The site on this endolysin poses a mixed chemical problem. A proline, an alanine and a tryptophan offer nonpolar surface, but they lie among arginines and lysines, whose charges are costly to take out of water without a partner. A binder, here a helical minibinder of 65 residues, has to accommodate both kinds of surface at once.

Target sequence: MKQHVLMFHPDVALEFIAEFEQGPKGGPALESYRCPAGVWTIGFGHTKDVHAGEHITRNEAYDLLTKDLVQTQEELAAIVKVPITENQFIALMSWLFNLGLTPAVRRSTLLRKLNAGDYEGAAEEFPKWRKSAGQVLPGLVNRRAEEKKIFLKE

Starting binder: MSEKEKRLLELLEKDPVEALREAARMIQRGIGVEVAEFLLEVVENSPEAEKLLDKFEDIYNELDR

Co-folded model of the target and the binder:
């Protein structure tokens, strides 16, 4: 059933996002590292206020992810103006979590089609968002494909 | 309106592709993002919004930095 973004529990997206936001050794990164875009990263893709040489526990990594999911859901709610399914919520959360709410993302063809009620047209836009630091990354190609796949599930 | 915003608007009139490219660079580098936001607000409120935003998105997703 389709519902507005804020009607979902943000943790329904947790496992999907965690799968793509694993650290270099698998699971959450417990030590900060540089992602392919050169950004300091820790836990499950957390980048805010991260510096070289930081350490966190596994519990802290999950706490950060939970907080980041709430923030991402609030951002998604501001830009999605139509009801969506739980699967579409998961896909859009993963997409926005990965890319961030930039001026480009806010004005994406994906969101314009979605907000016009063109769900299938929106799904076709996911593969276009496959670069980091100017390179097509195989991990992003795969992530966009999995996001499109779940977005199209009933 | 800042001097950077005025220059980017002038560039948009003269060479729209290059203006959109500059805005894309600002966003990707995280430098001058407010100027890029200003340009994109002008673009989205123009009669050519859909065409220019589509072009911007193509440029943005093709840039290496």
């Amino acid at each position: 059933m389709k519902q507005h973004v804020l009607m979902f529990h943000p943790d329904v997206a947790l496992e999907f996002i965690a799968e793509f936001e694993q650290g270099p050794k698998g699971g959450p990164a417990l030590e900060s590292y540089r992602c392919p875009a050169g950004v300091w990263t820790i836990g499950f893709g957390h980048t805010k206020d991260v510096h070289a040489g930081e350490h966190i526990t596994r519990n802290e990594a999950y706490d950060l992810l939970t907080k980041d999911l709430v923030q991402t859901q609030e951002e998604l709610a501001a830009i999605v103006k139509v009801p969506i399914t739980e699967n579409q919520f998961i896909a859009l959360m993963s997409w926005l979590f990965n890319l961030g709410l930039t001026p480009a993302v806010r004005r994406s063809t994906l969101l314009r089609k979605l907000n016009a009620g063109d769900y299938e047209g929106a799904a076709e836009e996911f593969p276009k968002w496959r670069k980091s630091a100017g390179q097509v990354l195989p991990g992003l190609v795969n992530r966009r494909a999995e996001e499109k796949k779940i977005f199209l599930k009933e | 309106m800042s001097e950077k915003e005025k220059r980017l608007l002038e560039l948009l009139e003269k060479d729209p592709v290059e203006a959109l490219r500059e805005a894309a660079r600002m966003i990707q580098r995280g430098i001058g993002v407010e100027v890029a936001e200003f340009l994109l607000e002008v673009v989205e409120n123009s009669p050519e919004a859909e065409k220019l935003l589509d072009k911007f998105e193509d440029i943005y997703n093709e840039l290496d930095r």

Every structure and every effect on binding described here is a computed prediction, not a measurement. Residues numbered up to 65 are the binder's, and those above 100 are the target's.

At the start, binder helices 2 and 3 meet target P103, with helix 3 also reaching R106 and R107. Helix 4 runs across target A104, T109, R112 and W129. Each mutant is compared with the parent sequence, meaning the best design so far.

## Mutant 1: E37R, R65I

E37, on helix 3, rests against target P103 and forms salt bridges with R106 and R107. R65, at the end of the tail, has no lasting contact. Computed binding goes down sharply, and the parent sequence stays. The mutant cannot be placed reliably on the target, probably because R37 puts a positive charge beside two arginines, although the tail changes too.

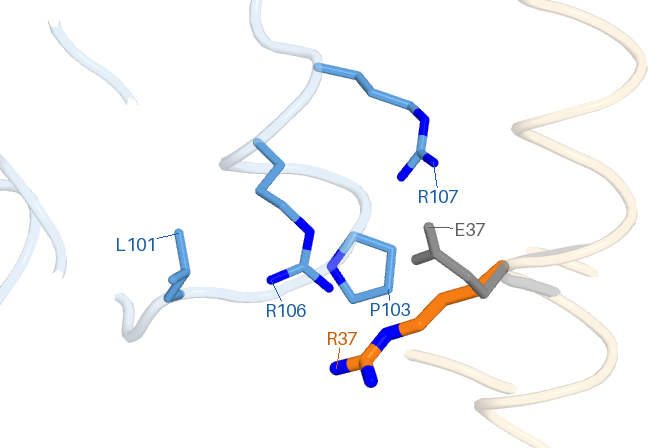
E37R overlaid on the parent pose near target L101, P103, R106 and R107, with the old side chain gray, the new one orange and target residues blue. Throughout, dashed lines are the polar contacts of just the one model drawn; a bond that most other predictions lack is treated as absent in the text.

## Mutant 2: L53D, R65Q

L53, on helix 4, grazes target R107 and R112, while R65 has no regular partner. The pair brings a large predicted loss and is dropped. No dependable binding mode emerges. An acid near arginines looks attractive, but aspartate is short and a poor helix former, so it may undo packing that leucine supports.

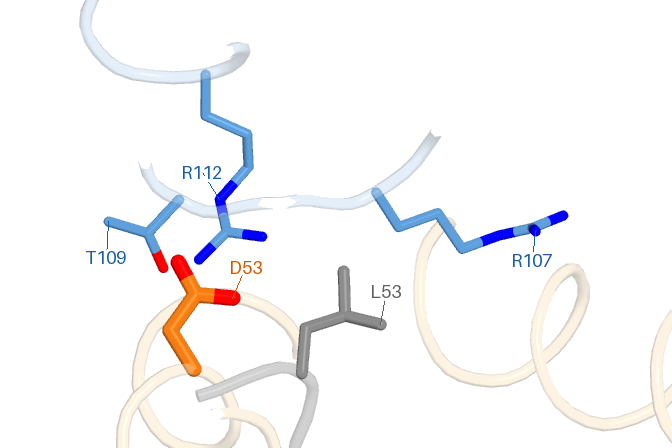
L53D overlaid on the parent pose, with target R107, T109 and R112.

## Mutant 3: E37Y, Y60E

E37 pairs with target R106 and R107, and Y60, on helix 4, lies against A104 and W129. Exchanging their side chains is predicted to be very damaging, so the parent sequence stands. The binder's position becomes uncertain. Either mutation could be responsible, since one removes the arginines' partner and the other puts charge on nonpolar surface.

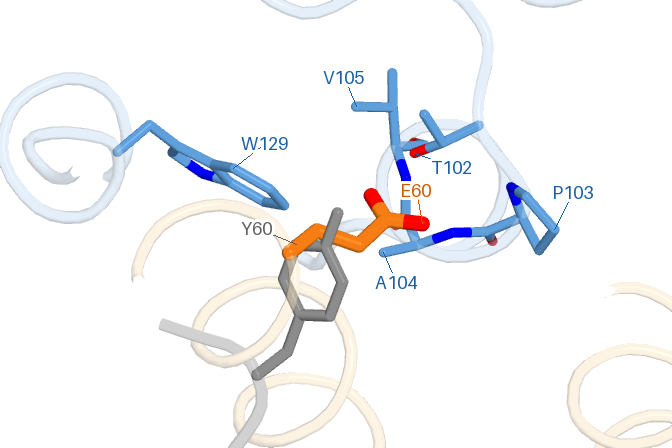
Y60E overlaid on the parent pose, with target P103, A104 and W129.

## Mutant 4: E37D, R65D

The acid that meets target P103, R106 and R107 is shortened by one carbon, and the unengaged R65 reverses its charge. Computed binding goes up, and this mutant becomes the parent sequence.

D37 keeps the same partners, D65 finds none, and binder L53 now settles against target R112. A shorter acid may hold its salt bridges at less cost in flexibility, or a more negative binder may suit this basic site. The two effects cannot be separated here.

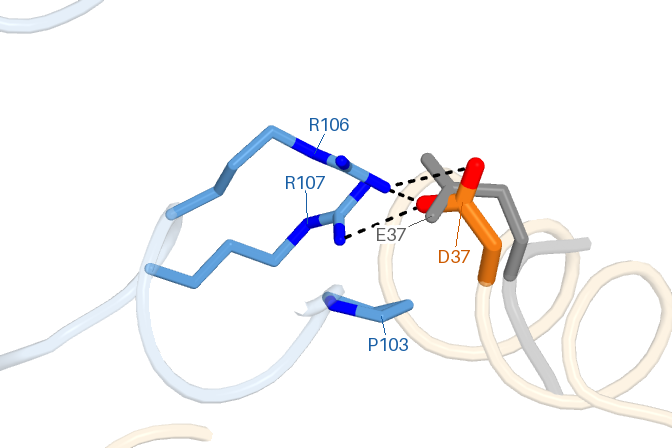
E37D with target P103, R106 and R107.

## Mutant 5: D37E, E57G

D37 touches target P103 and bridges to R106 and R107. E57, on helix 4, hydrogen-bonds to the backbone and side chain of target T109 and leans on W129, close to the like-charged E125. A large predicted loss follows, and neither mutation is kept.

E37 retains the salt bridges but leaves P103, and G57 has no stable contact. Binder L40 also loses its packing with P103, as does E44 with R107. The missing hydrogen bonds and a helix loosened by glycine probably add to any cost of reverting position 37.

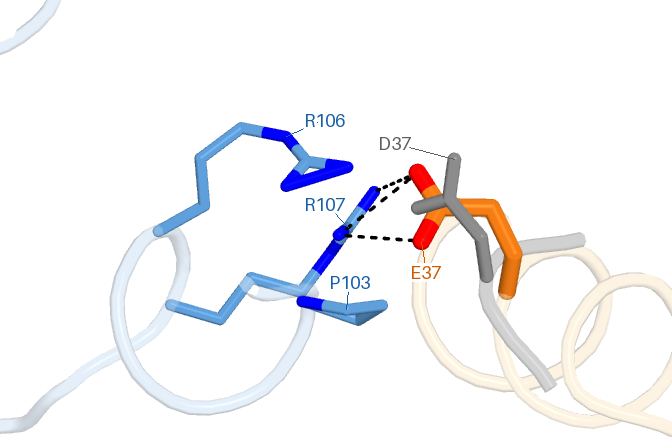
D37E with target P103, R106 and R107.

## Mutant 6: D54E, E57Y

On helix 4, D54 forms a salt bridge with target R112, and E57 hydrogen-bonds to T109. The mutations are predicted to impair binding severely and are discarded. No trustworthy complex results. Because D54E keeps its charge, the likelier cause is a tyrosine too bulky to reproduce the bonds to T109.

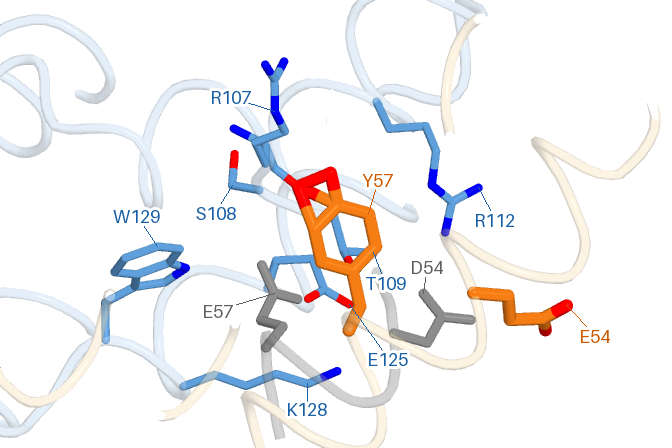
E57Y and D54E with target T109, R112, E125 and W129.

## Mutant 7: I27M

I27, on helix 2, sits against target T102 and P103. With methionine there, computed binding goes down steeply, so isoleucine stays. M27 still reaches P103 but not T102, and binder L40 slips off P103. The branched shape of isoleucine seems to organize this patch in a way that a flexible chain does not.

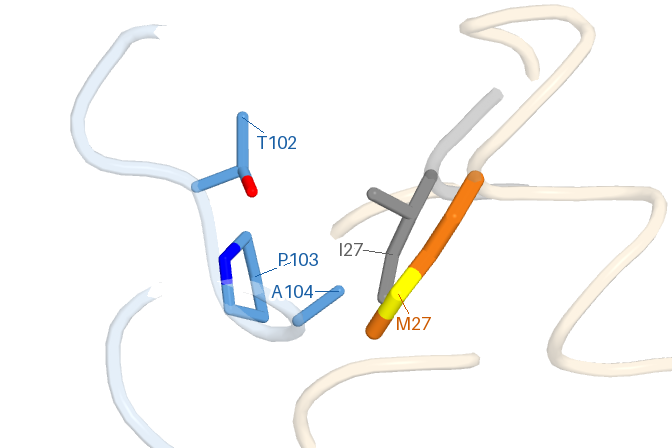
I27M with target T102, P103 and A104.

## Mutant 8: E62K

E62, at the end of helix 4, only brushes target K131. Reversing its charge is predicted to diminish binding greatly, and the parent sequence is retained. The mutant has no well-defined placement. Repulsion between the two lysines is a plausible reason, since charges act even without close packing.

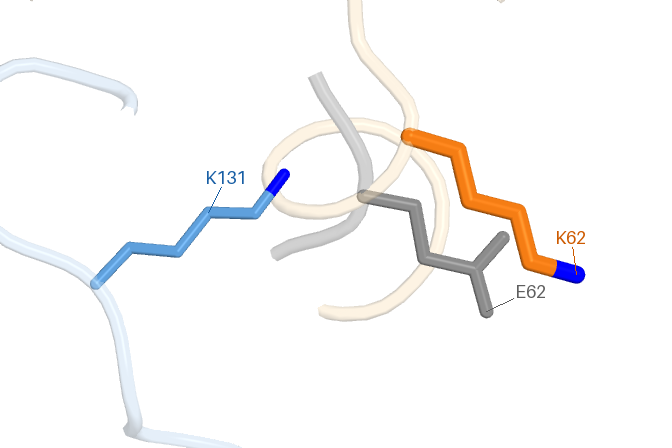
E62K overlaid on the parent pose, with target K131.

## Mutant 9: D37L

D37 lies between target P103 and its salt-bridge partners R106 and R107. Leucine gives a large predicted loss and is not kept. The binding geometry is left unresolved. Leucine could in principle cover the proline, but it cannot pair with arginine, so this single mutation suggests that the carboxylate is what matters.

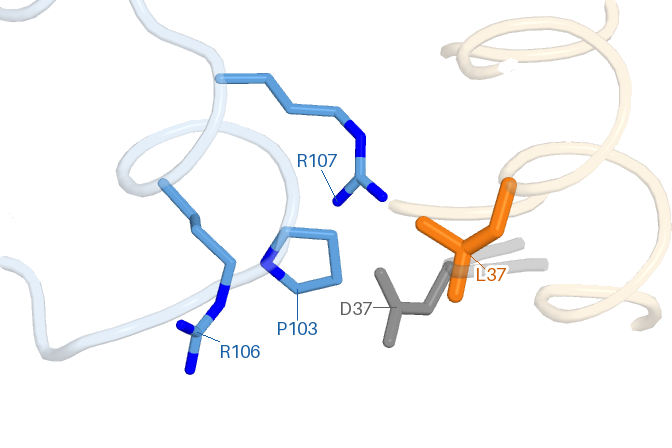
D37L with target P103, R106 and R107.

## Mutant 10: L63G

L63, in the tail just past helix 4, makes no persistent contact with the target. Glycine is predicted to be highly damaging, and leucine remains. No convincing arrangement is found, and target contacts do not explain why. L63 may support the binder's own fold.

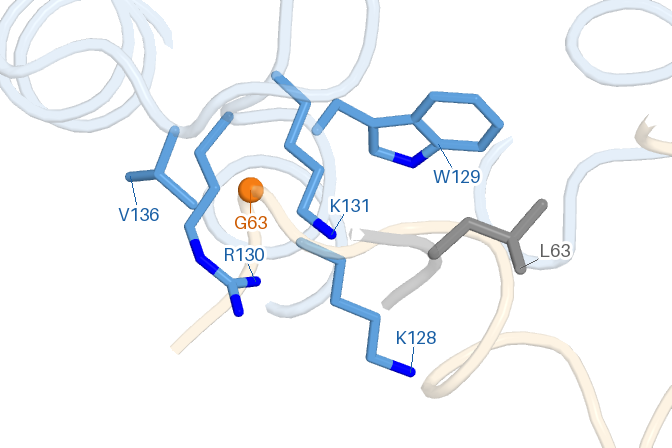
L63G overlaid on the parent pose, with target W129, R130, K131 and V136.

## Mutant 11: F56D

F56, on helix 4, covers target A104. Computed binding goes far down, which leaves the parent sequence in place. The mutant no longer docks reliably. A likely reason is that the methyl group of alanine suits an aromatic neighbor but offers nothing to a carboxylate drawn out of water.

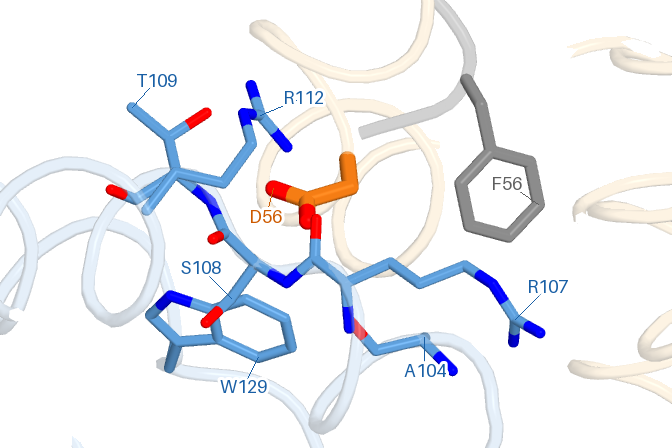
F56D overlaid on the parent pose, with target A104, R107, S108 and W129.

## Mutant 12: V33E, Y60W

V33, on helix 3, touches target P103, and Y60 spans A104 and W129. The result is a heavy predicted loss, and both mutations are dropped. The complex is too uncertain to assign contacts. Charge against the proline, an oversized ring at position 60, or both could account for it.

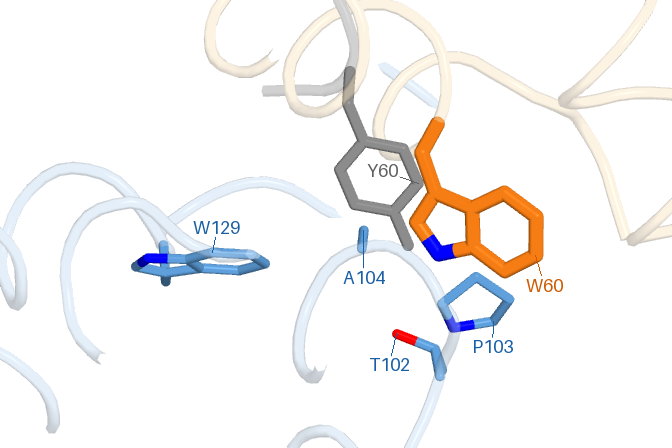
Y60W with target T102, P103, A104 and W129.

## Mutant 13: D65Q

D65, the binder's terminal residue, has no consistent target partner. Glutamine is predicted to improve binding and joins D37 in the parent sequence. Q65 makes glancing contact with target K131, while binder L53 loses its packing against R112. These small shifts do not explain the predicted gain, but the result suggests that this position does not need a negative charge.

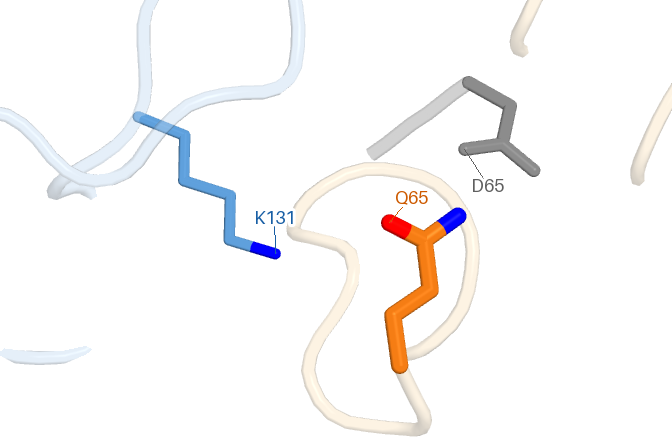
D65Q with target K131, the old binder overlaid on the new pose.

## Mutant 14: L12F, N61L

L12, on helix 1, does not engage the target, whereas N61, on helix 4, lies against K128 and W129. Together the mutations are predicted to be advantageous, and both enter the parent sequence.

L61 keeps the same neighbors, and F12 has no target contact. Binder L53 regains its packing with R112, while E57 comes away from W129. Leucine plausibly matches the tryptophan ring and the lysine's hydrocarbon stem better than a polar amide does, though F12 could contribute through the fold.

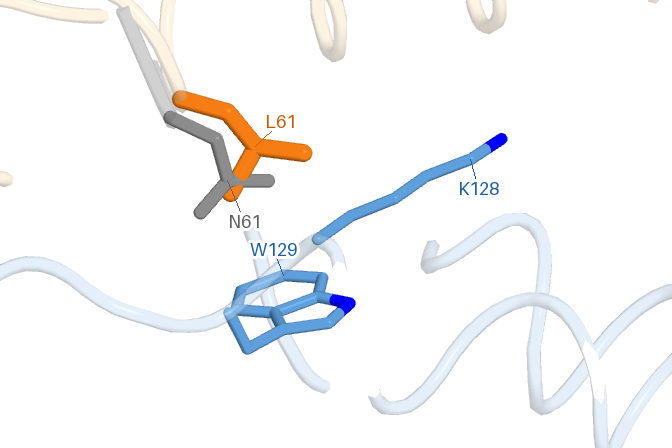
N61L with target K128 and W129.

## Mutant 15: F56M, Y60S

Both aromatic residues of this helix 4 pair contact target A104, and Y60 also meets W129. Replacing them is predicted to diminish binding drastically, so both stay. No clear docking position remains. Losing the two rings probably leaves this nonpolar patch poorly covered, though the share of each is unknown.

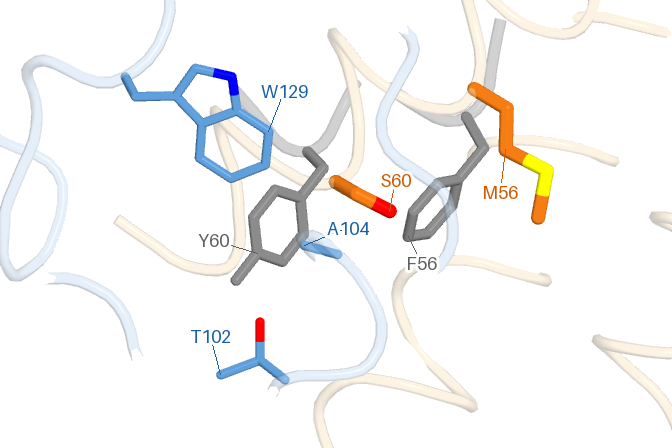
Y60S and F56M with target T102, A104 and W129.

## Mutant 16: L40Y, Y60I

L40, on helix 3, nestles against target P103 and R107, and Y60 against A104 and W129. Computed binding goes down by a wide margin, and the parent sequence is unchanged. The mutant's orientation is unreliable. Tyrosine may crowd position 40, while isoleucine may lack the reach and flat face that suit position 60.

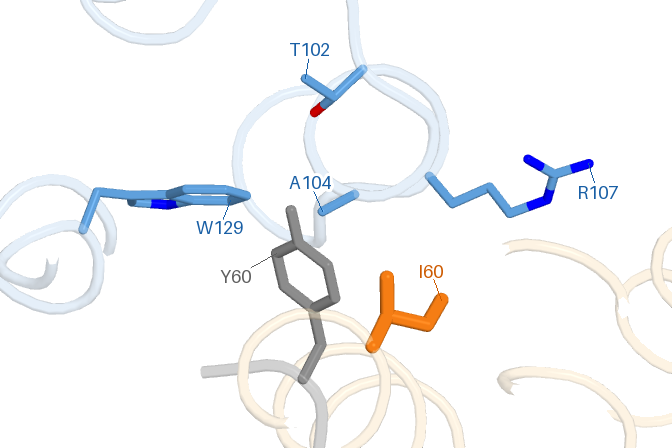
Y60I with target T102, A104, R107 and W129.

## Mutant 17: E44L, E50D

E44, on helix 3, lies along target R107 and forms a salt bridge with it. E50, on helix 4, just reaches R112. The mutant shows a clear predicted loss, though not a drastic one, and is set aside. Neither new residue holds a target contact, but binder E41 takes up a salt bridge with R107. That replacement may cushion the removal of E44.

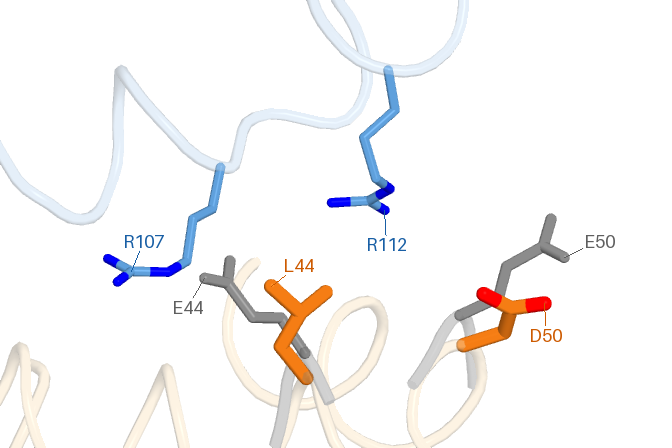
E44L and E50D with target R107 and R112.

## Mutant 18: V17S, E41D

V17, on helix 2, has no regular target contact, and E41, on helix 3, skims R107. The pair is predicted to be tolerated, with computed binding about level, and is not carried forward. S17 remains unengaged, while D41 forms a salt bridge with R107. That arginine already has binder D37 and E44 as partners, so another acid may add little.

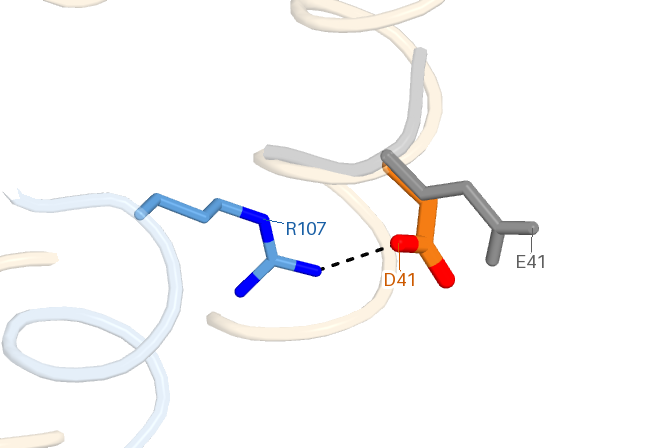
E41D with target R107.

## Mutant 19: E57S, L61M

E57 fits against target S108 and T109 and hydrogen-bonds to both the backbone and side chain of T109. L61 rests on K128 and W129. The mutations are predicted to impair binding strongly, and the parent sequence holds.

M61 keeps the same partners. S57 still hydrogen-bonds to T109 but loses the backbone bond and the packing, and binder L40 leaves P103. Serine is probably too short to stand in for glutamate, although a cost from methionine cannot be excluded.

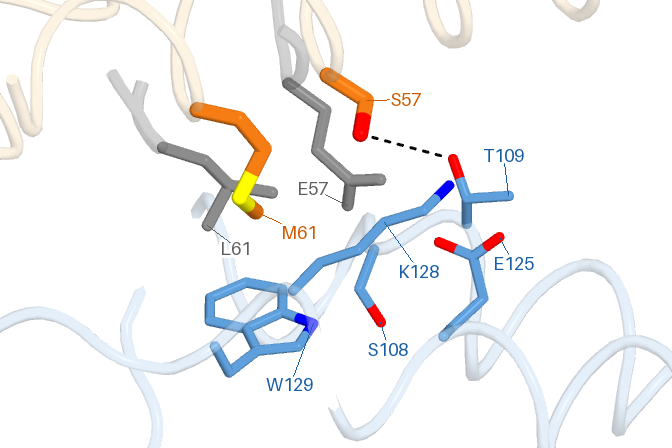
E57S and L61M with target S108, T109, E125, K128 and W129.

## The resulting design

The best design overall is mutant 14: MSEKEKRLLELFEKDPVEALREAARMIQRGIGVEVADFLLEVVENSPEAEKLLDKFEDIYLELDQ

It differs from the start by L12F, E37D, N61L and R65Q, the last reached by way of aspartate. The predicted gain over the start is large, and the interface is modelled with confidence. Most of the original contacts persist. Binder L53 now lies against target R107 and R112, and D64 forms a salt bridge with K131.

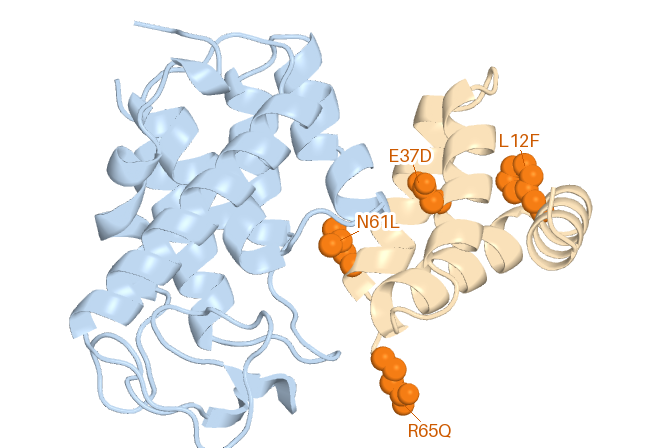
The whole final complex, with the target pale blue, the binder pale orange and side chains that differ from the start as orange spheres.

## What this target wants

The predictions favor closely fitted nonpolar side chains surrounded by acids. Binder I27, V33 and L40 enclose target P103 with branched aliphatic groups, and even methionine at position 27 brings a large predicted loss. F56 and Y60 cover target A104, while Y60 and L61 meet W129. Every mutant that replaces Y60 fares much worse, although each carries a second mutation. The support for L61 likewise comes from a pair.

Among the polar positions, the predictions favor an acid at 37 for target R106 and R107, with aspartate in the best design, and a glutamate at 57 long enough to reach the T109 backbone. E44 and D54 pair with R107 and R112, E62 and D64 attend to K131, and neutral glutamine is preferred to aspartate at 65.

They argue against positive charge facing the target's basic residues, acids in place of nonpolar contacts, and glycine at 63, even though that position has no lasting target contact. An extra salt bridge to an arginine that is already paired shows no predicted benefit.